The binder covered a largely helical surface of a HEAT repeat-containing protein from Actinomycetes, where exposed aromatic and aliphatic side chains lay among arginines and glutamates. All structures and outcomes described here were computed, not measured.

Target sequence: MTAAKRFERAMRLMRRHDPQSQEDGFRLLLPHAADHVGELLQAFADEHDHGLRCWLLELIGAARSPAALPLLVEQLHGDDTSLREWAARGLRLLDTKPAREHLWRARADGLIG

Starting nanobody: DVQLQESGGGSVQAGGSLTLSCTASGLTGRIYRDGWYRQAPGKERELIATIRMLHFAMYKDSVQGRFIITRDNTGDNTKSTVTLQMNRLKPEDTAVYYCNTYFSYPIDETWGQGTRVTVSS

The two are predicted to dock like this:
Amino acid sequence: MTAAKRFERAMRLMRRHDPQSQEDGFRLLLPHAADHVGELLQAFADEHDHGLRCWLLELIGAARSPAALPLLVEQLHGDDTSLREWAARGLRLLDTKPAREHLWRARADGLIG
Amino acid sequence: DVQLQESGGGSVQAGGSLTLSCTASGLTGRIYRDGWYRQAPGKERELIATIRMLHFAMYKDSVQGRFIITRDNTGDNTKSTVTLQMNRLKPEDTAVYYCNTYFSYPIDETWGQGTRVTVSS
Repeated sequence: MTAAKRFERAMRLMRRHDPQSQEDGFRLLLPHAADHVGELLQAFADEHDHGLRCWLLELIGAARSPAALPLLVEQLHGDDTSLREWAARGLRLLDTKPAREHLWRARADGLIG
Repeated sequence: DVQLQESGGGSVQAGGSLTLSCTASGLTGRIYRDGWYRQAPGKERELIATIRMLHFAMYKDSVQGRFIITRDNTGDNTKSTVTLQMNRLKPEDTAVYYCNTYFSYPIDETWGQGTRVTVSS
């Protein structure tokens, strides 16, 4: 399966209302998240469904790409508790100096535990 | 390695309740999600509930509103407990229930041994 077909299939599966289909799509992308950083960032920017935004942000964090830092920081400071928690997890996984500094400040400000 | 220990299965009359528990130990901070599967006699194993972090729960339509998955994450990355509260049980819920963790770094999966739930009419 080509990389482009992998991403499209995974997105179709994750958009279904069935937990097994969603899990299958997530698991299809997770080992390859680093190969799809651009597509994941764009999909998150375009997505309005809260659950799917959470799945996408989880995958973005799992990619462990410095390119995701601006988005992860943005969501860390946002109003959505779920996205904030996923962003914090993504920053922990990225574990660059800027990521650690943002986490420290957010914890000091009471945004995360 | 993450290790799973399940409890809480048993027999109950229709309309009753059971609580299943799954305790994971090891490097639990690596867990992407916890899940409950079930397998009824002669059927394929099906995913019925998942939880990511403490509060992002999703359910199969057949259990939505009756089953509640929760996760105790006390900040300890070596232990967590996931609970499946099963209410208004039906004979169709009769199955072996398996807890399952899926985690990163390395990407892997761990299953519990299963706990039997029997719901009589």

Numbering runs sequentially along each chain, not by an antibody scheme. Each design was made from the baseline, the best design up to that point.

The first design changed Arg52, Tyr102 and Glu109 to Trp and Phe56 to Gly. On the target, these residues had formed salt bridges with Glu23, Glu58 and Arg27 and touched Leu30 and Trp55. When the mutations were introduced, predicted affinity fell sharply. No reliable pose emerged, perhaps because bulky rings had displaced charge pairs.

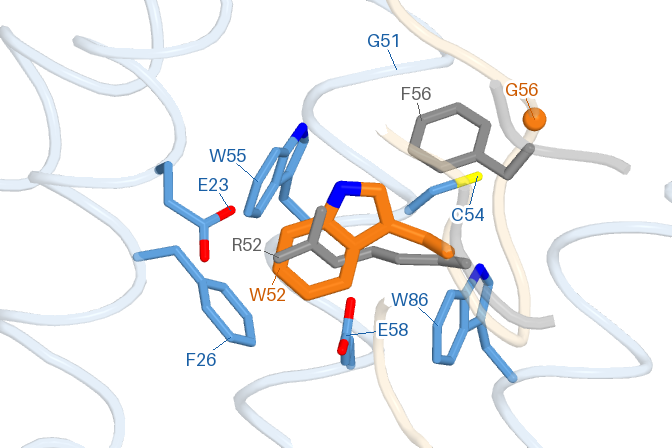
Arg52 to Trp and Phe56 to Gly on the earlier pose, with old side chains gray, new ones orange, and target residues including Glu23, Trp55 and Glu58 blue. Dashes in these pictures mark polar contacts in a single prediction; the text counts only contacts that most of the models share.

Next, His55, hydrogen-bonded to target Ser82, became Asn, and Tyr102, against target Arg27 and Leu30, became Gln. The pair strongly disfavored predicted binding. The binder could not be placed confidently, leaving the cause unresolved.

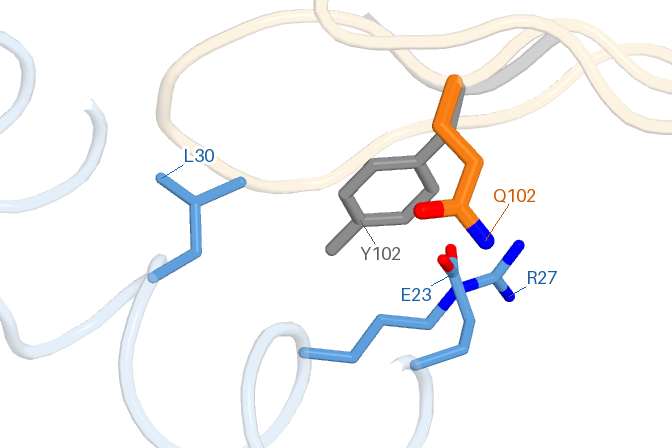
Tyr102 to Gln on the earlier pose, near target Arg27 and Leu30.

The third design combined Met53 to Leu, His55 to Met, Tyr102 to Phe and Glu109 to Asp, at positions touching target Glu85, Trp86, Ser82, Leu30 and Arg27. So modified, the binder lost much of its predicted affinity. There was no dependable pose to explain why.

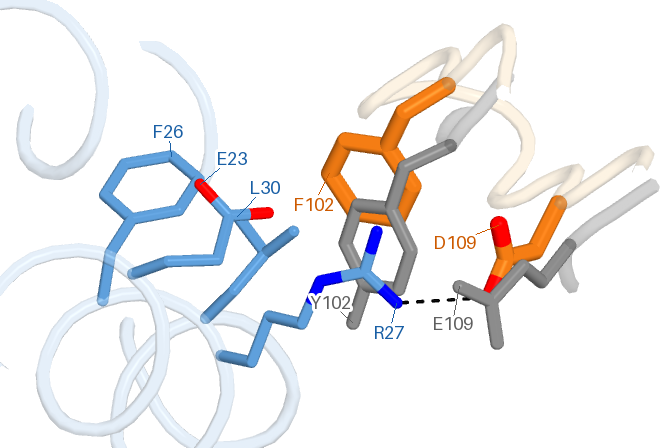
Tyr102 to Phe and Glu109 to Asp near target Arg27 and Leu30.

Met53 to Phe, Leu54 to Ala, Tyr102 to Phe and Tyr105 to Val followed. Leu54 had no steady partner, while the others touched target Glu85, Trp86, Arg27, Leu30, Arg64 and Leu93. The prediction was an improvement, and this became the baseline. Phe53 kept its predecessor's partners, Phe102 added target Phe26, and Val105 met target Ala62 and Leu93. Better nonpolar packing may have helped, though no mutation could be credited alone.

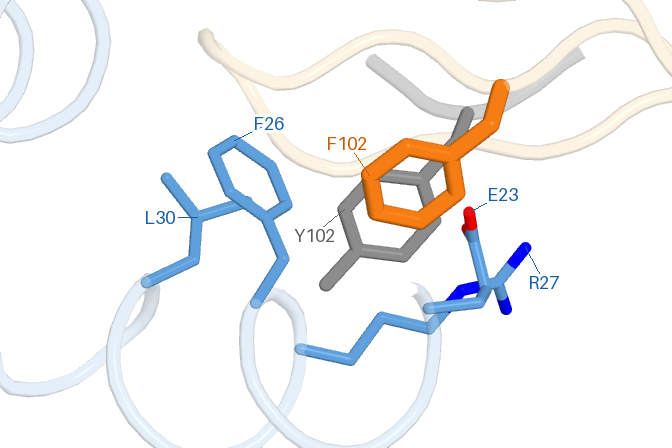
Tyr102 to Phe near target Phe26, Arg27 and Leu30.

Glu109, salt-bridged to target Arg27, was then changed to Asp alone. In silico, affinity dropped. The bridge survived, but binder Phe56 left target Trp55, suggesting that the shorter acid paired at some cost elsewhere.

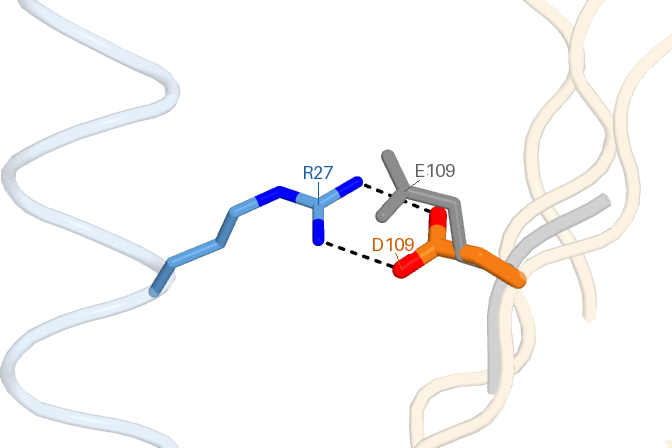
Glu109 to Asp beside target Arg27.

Ile31, which lay against target Glu58, Trp86 and Arg89, was mutated to Glu. Relative to the baseline, this made a better predicted binder, and it was carried forward. Glu31 stayed against target Arg89 and formed a salt bridge with Arg92, so an acid probably suited this basic patch.

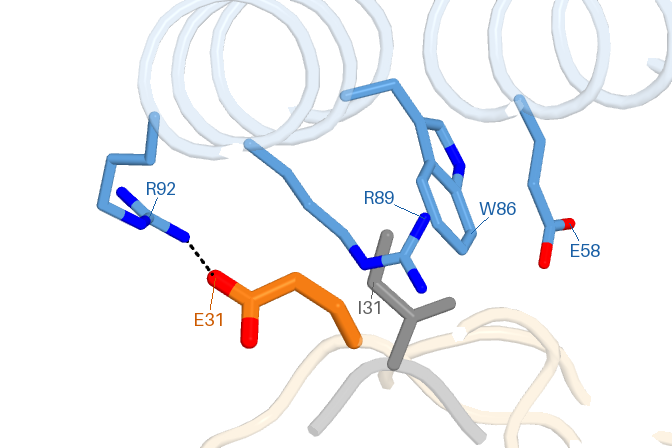
Ile31 to Glu near target Trp86, Arg89 and Arg92.

When Phe103, which had no lasting target contact, was changed to Asp, predicted affinity fell. Asp103 paired with target Arg89, but binder Arg33 lost its packing against target Glu23. The added bridge apparently did not repay the disturbance.

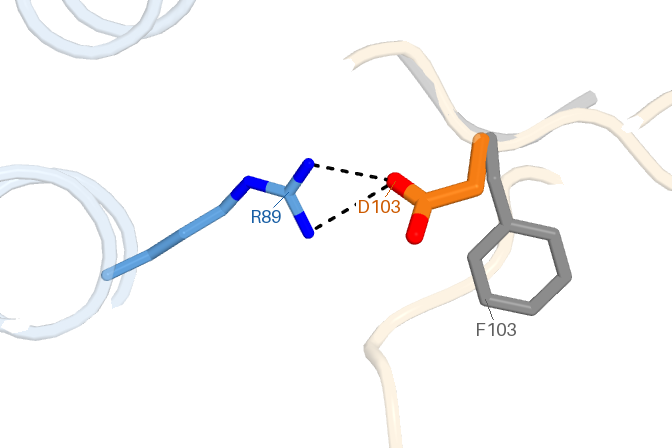
Phe103 to Asp beside target Arg89.

Thr50, without a steady partner, became Ala, while Phe102, against target Phe26, Arg27 and Leu30, became Glu. Together they strongly disfavored modelled binding. The pose was uncertain, but a charge on this partly nonpolar patch was a plausible cause.

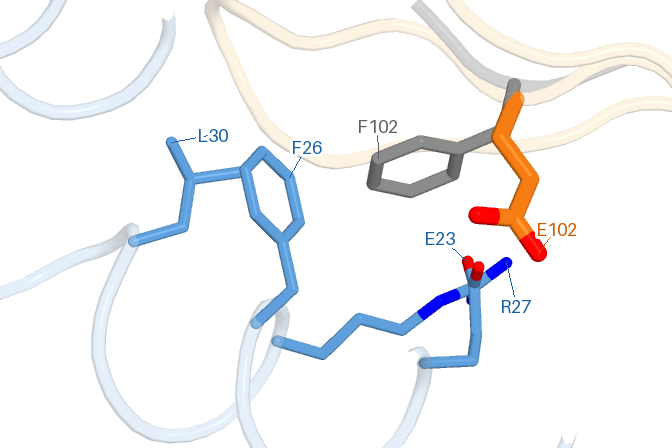
Phe102 to Glu on the earlier pose, near target Phe26 and Leu30.

Glu31 to Tyr was paired with Ser104 to Thr. The glutamate had bridged to target Arg92, and the serine had hydrogen-bonded to target Glu58 and Arg89. With these changes, computed affinity declined. Tyr31 rested on target Trp86 and Arg89, and Thr104 still bonded to Arg89, but their lost polar links to Arg92 and Glu58 probably mattered more.

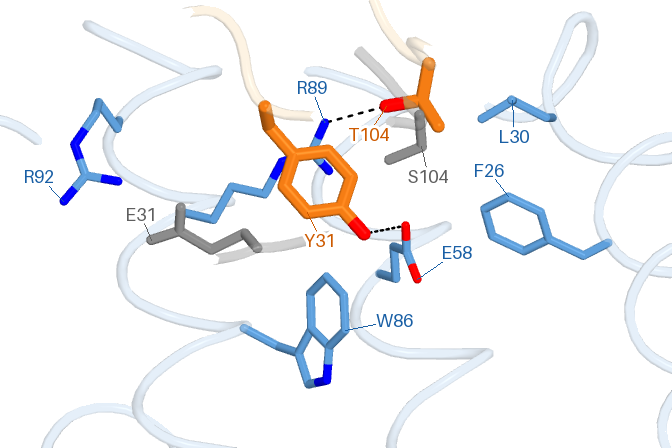
Ser104 to Thr and Glu31 to Tyr near target Glu58, Arg89 and Arg92.

Another design made Glu31 to Asp, His55 to Met, Phe56 to Pro and Val105 to Pro, at positions contacting target Arg92, Ser82, His50 and Ala62, among others. The prediction was an impairment. Asp31 bridged to target Arg89 instead of Arg92, Met55 reached target Trp55, Pro56 had no steady partner, and Pro105 kept only target Leu93. The shorter acid or the rigid prolines could have been responsible.

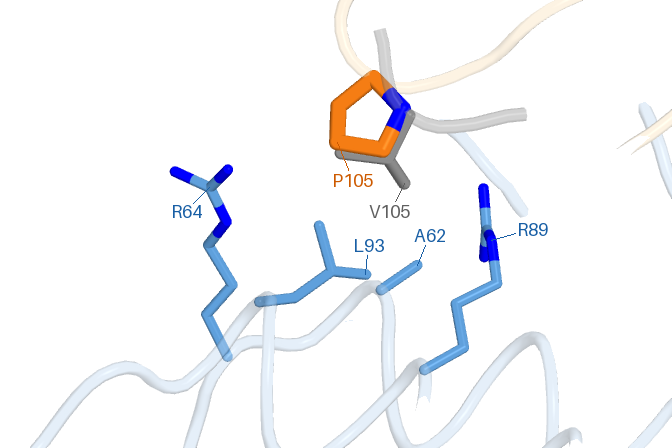
Val105 to Pro near target Ala62 and Leu93.

Phe53, against target Glu85 and Trp86, became Leu, and Asn100, which grazed target Arg27, became Gln. The result was a far poorer predicted binder than the baseline. The pose shifted, with Leu53 on target Trp86 and Arg89, Gln100 disengaged, and binder Glu31 parted from target Arg92. The ring may have helped hold the orientation.

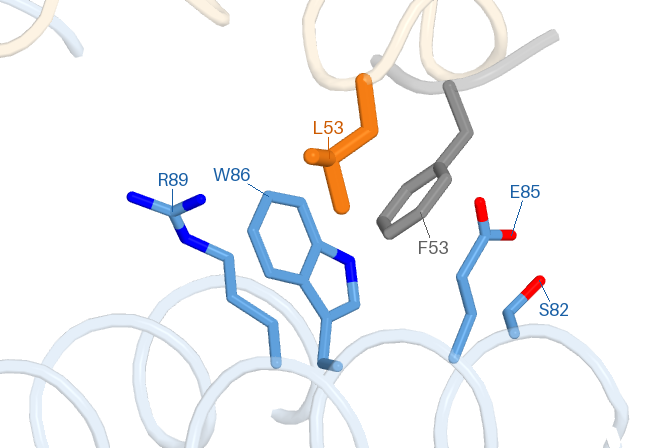
Phe53 to Leu near target Glu85, Trp86 and Arg89.

Glu31, the partner of target Arg92, next became Gln, and Val105, against target Ala62 and Leu93, became Asp. With both in place, predicted affinity fell steeply. Asp105 gained a salt bridge to target Arg64, but neutral Gln31 made none. Losing that pairing, or placing charge beside target Leu93, probably outweighed the gain.

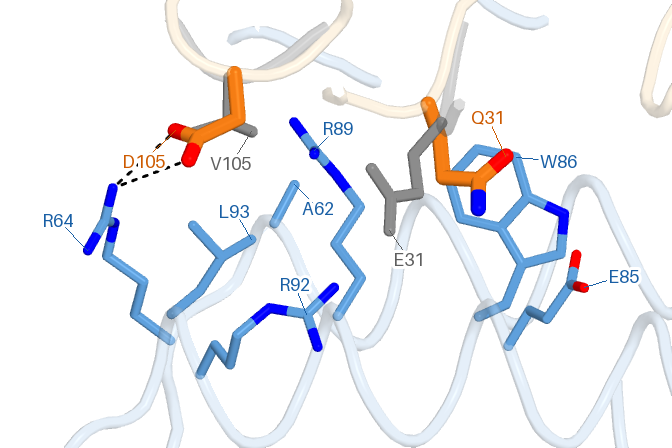
Val105 to Asp and Glu31 to Gln near target Arg64, Arg92 and Leu93.

Thr50, lacking a steady contact, was changed to Leu, and Met58, against target Gln22, to Val. The pair strongly favored predicted binding and entered the baseline. Leu50 reached target Glu23 and Val58 settled on target Pro19, although binder Lys60 lost its bridge to target Asp18. A closer fit along this helix was the likely shared benefit.

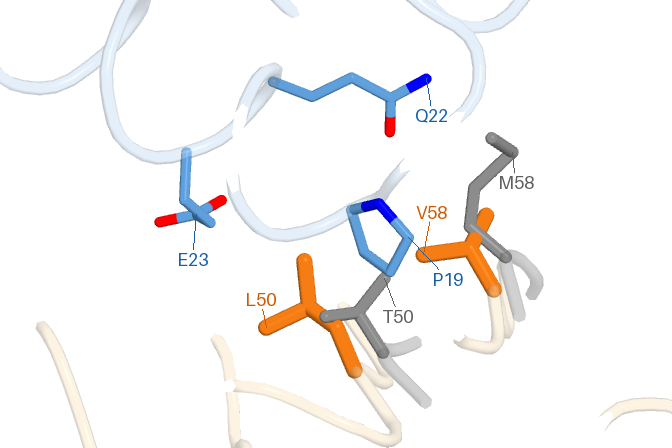
Met58 to Val and Thr50 to Leu near target Pro19, Gln22 and Glu23.

Arg52, now resting on target Trp55, became Asn, and Val105, on target Ala62 and Leu93, became Pro. The modified binder had much lower expected affinity. Without a trustworthy pose, the contacts offered no explanation.

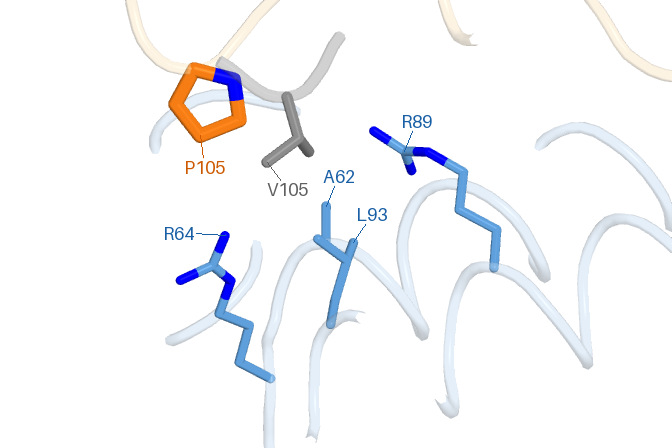
Val105 to Pro near target Ala62, Arg89 and Leu93.

Phe53, against target Glu85 and Trp86, and Phe102, against target Arg27 and Leu30, both became Trp. A large impairment was predicted. Trp53 added target Ser82, while Trp102 exchanged target Leu30 for Phe26. Binder Leu47 lost its backbone hydrogen bond to target Gln20, hinting that the larger rings disturbed the fit.

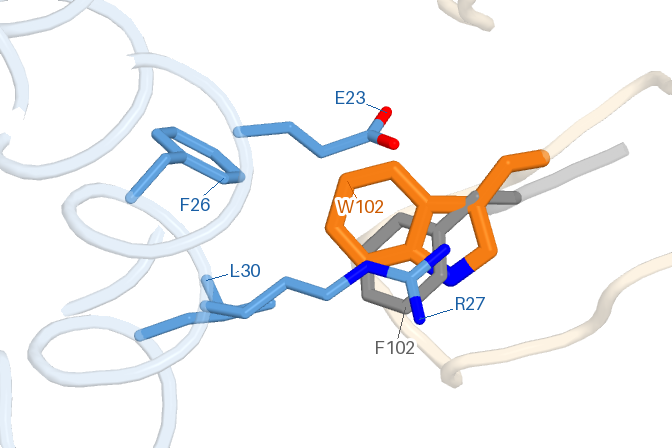
Phe102 to Trp near target Phe26, Arg27 and Leu30.

Phe56, on target His50, became Tyr, and Val105, on target Ala62 and Leu93, became Ile. In silico, affinity dropped greatly. Both kept their partners, but binder Leu50 and Ser104 left target Glu23 and Phe26 respectively, possibly displaced by the extra bulk.

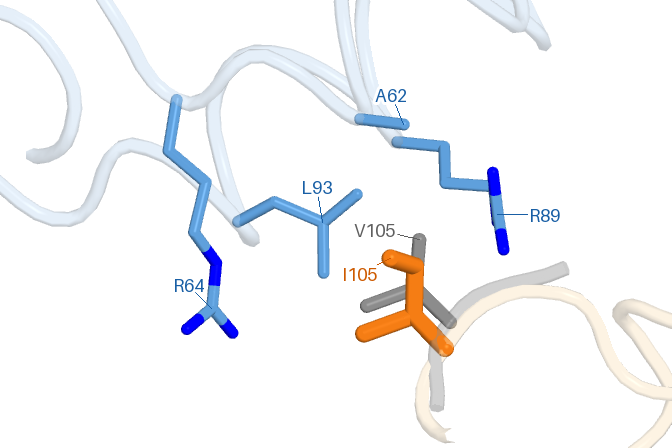
Val105 to Ile near target Ala62 and Leu93.

Tyr59, which brushed target Pro19, became Gln, and Ile107, against target Leu30 and Pro31, became Val. Compared with the baseline, this was a much poorer predicted binder. Gln59 remained marginal, Val107 only skimmed target Leu30, and binder Arg33 lost its bridge to target Glu58. Reduced packing may have loosened the interface.

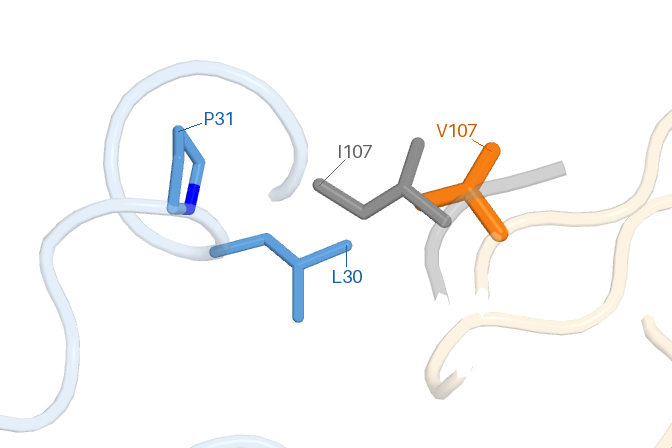
Ile107 to Val near target Leu30 and Pro31.

Tyr59 to His was combined with Val105 to Ile, at positions grazing target Pro19 and touching target Ala62 and Leu93. When they were introduced, predicted affinity fell markedly. Their own contacts were unchanged and did not explain this, although binder Arg30 lost a salt bridge with target Glu85, and binder Ser104 again left target Phe26.

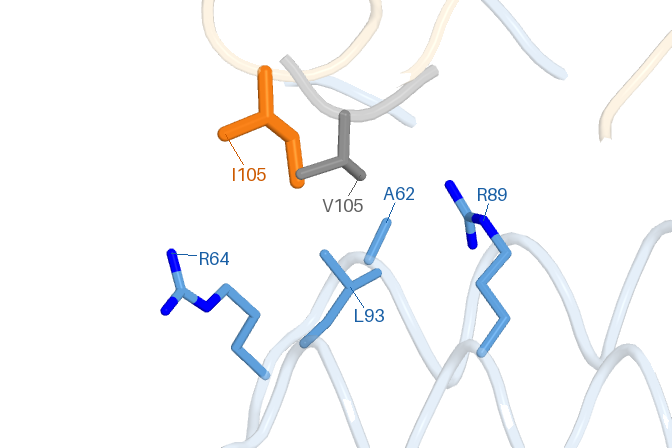
Val105 to Ile near target Ala62, Arg64 and Leu93.

The best design carried Ile31 to Glu, Thr50 to Leu, Met53 to Phe, Leu54 to Ala, Met58 to Val, Tyr102 to Phe and Tyr105 to Val. It was predicted to bind far better than the starting nanobody, with a confidently modelled interface.

Final sequence: DVQLQESGGGSVQAGGSLTLSCTASGLTGREYRDGWYRQAPGKERELIALIRFAHFAVYKDSVQGRFIITRDNTGDNTKSTVTLQMNRLKPEDTAVYYCNTFFSVPIDETWGQGTRVTVSS

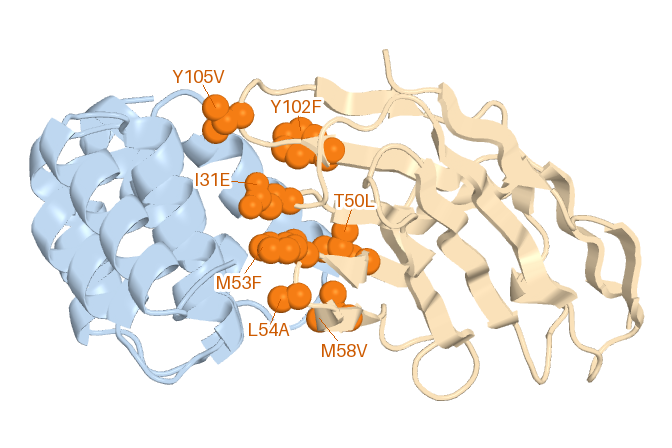
The final complex, with the target pale blue, the binder pale orange and mutated side chains as orange spheres.

On this target, the predictions favored long acidic side chains facing the arginines: binder Glu31 for target Arg89 and Arg92, and binder Glu109 for target Arg27. Single mutations supported both choices, whereas the packing preferences came from combined changes and were less certain. These favored Phe53 on target Trp86, Phe102 on target Arg27 and Leu30, and aliphatic Leu50, Val58, Val105 and Ile107 on target Glu23, Pro19, Leu93 and Pro31 respectively. Binder Arg33 and Ser104 supplied polar links to target Glu58, and binder Arg52 covered target Trp55. The predictions disfavored designs with tryptophan or a polar, nonaromatic residue at binder position 102, with Ile, Pro or Asp at 105, or with a new salt bridge gained at the expense of existing contacts.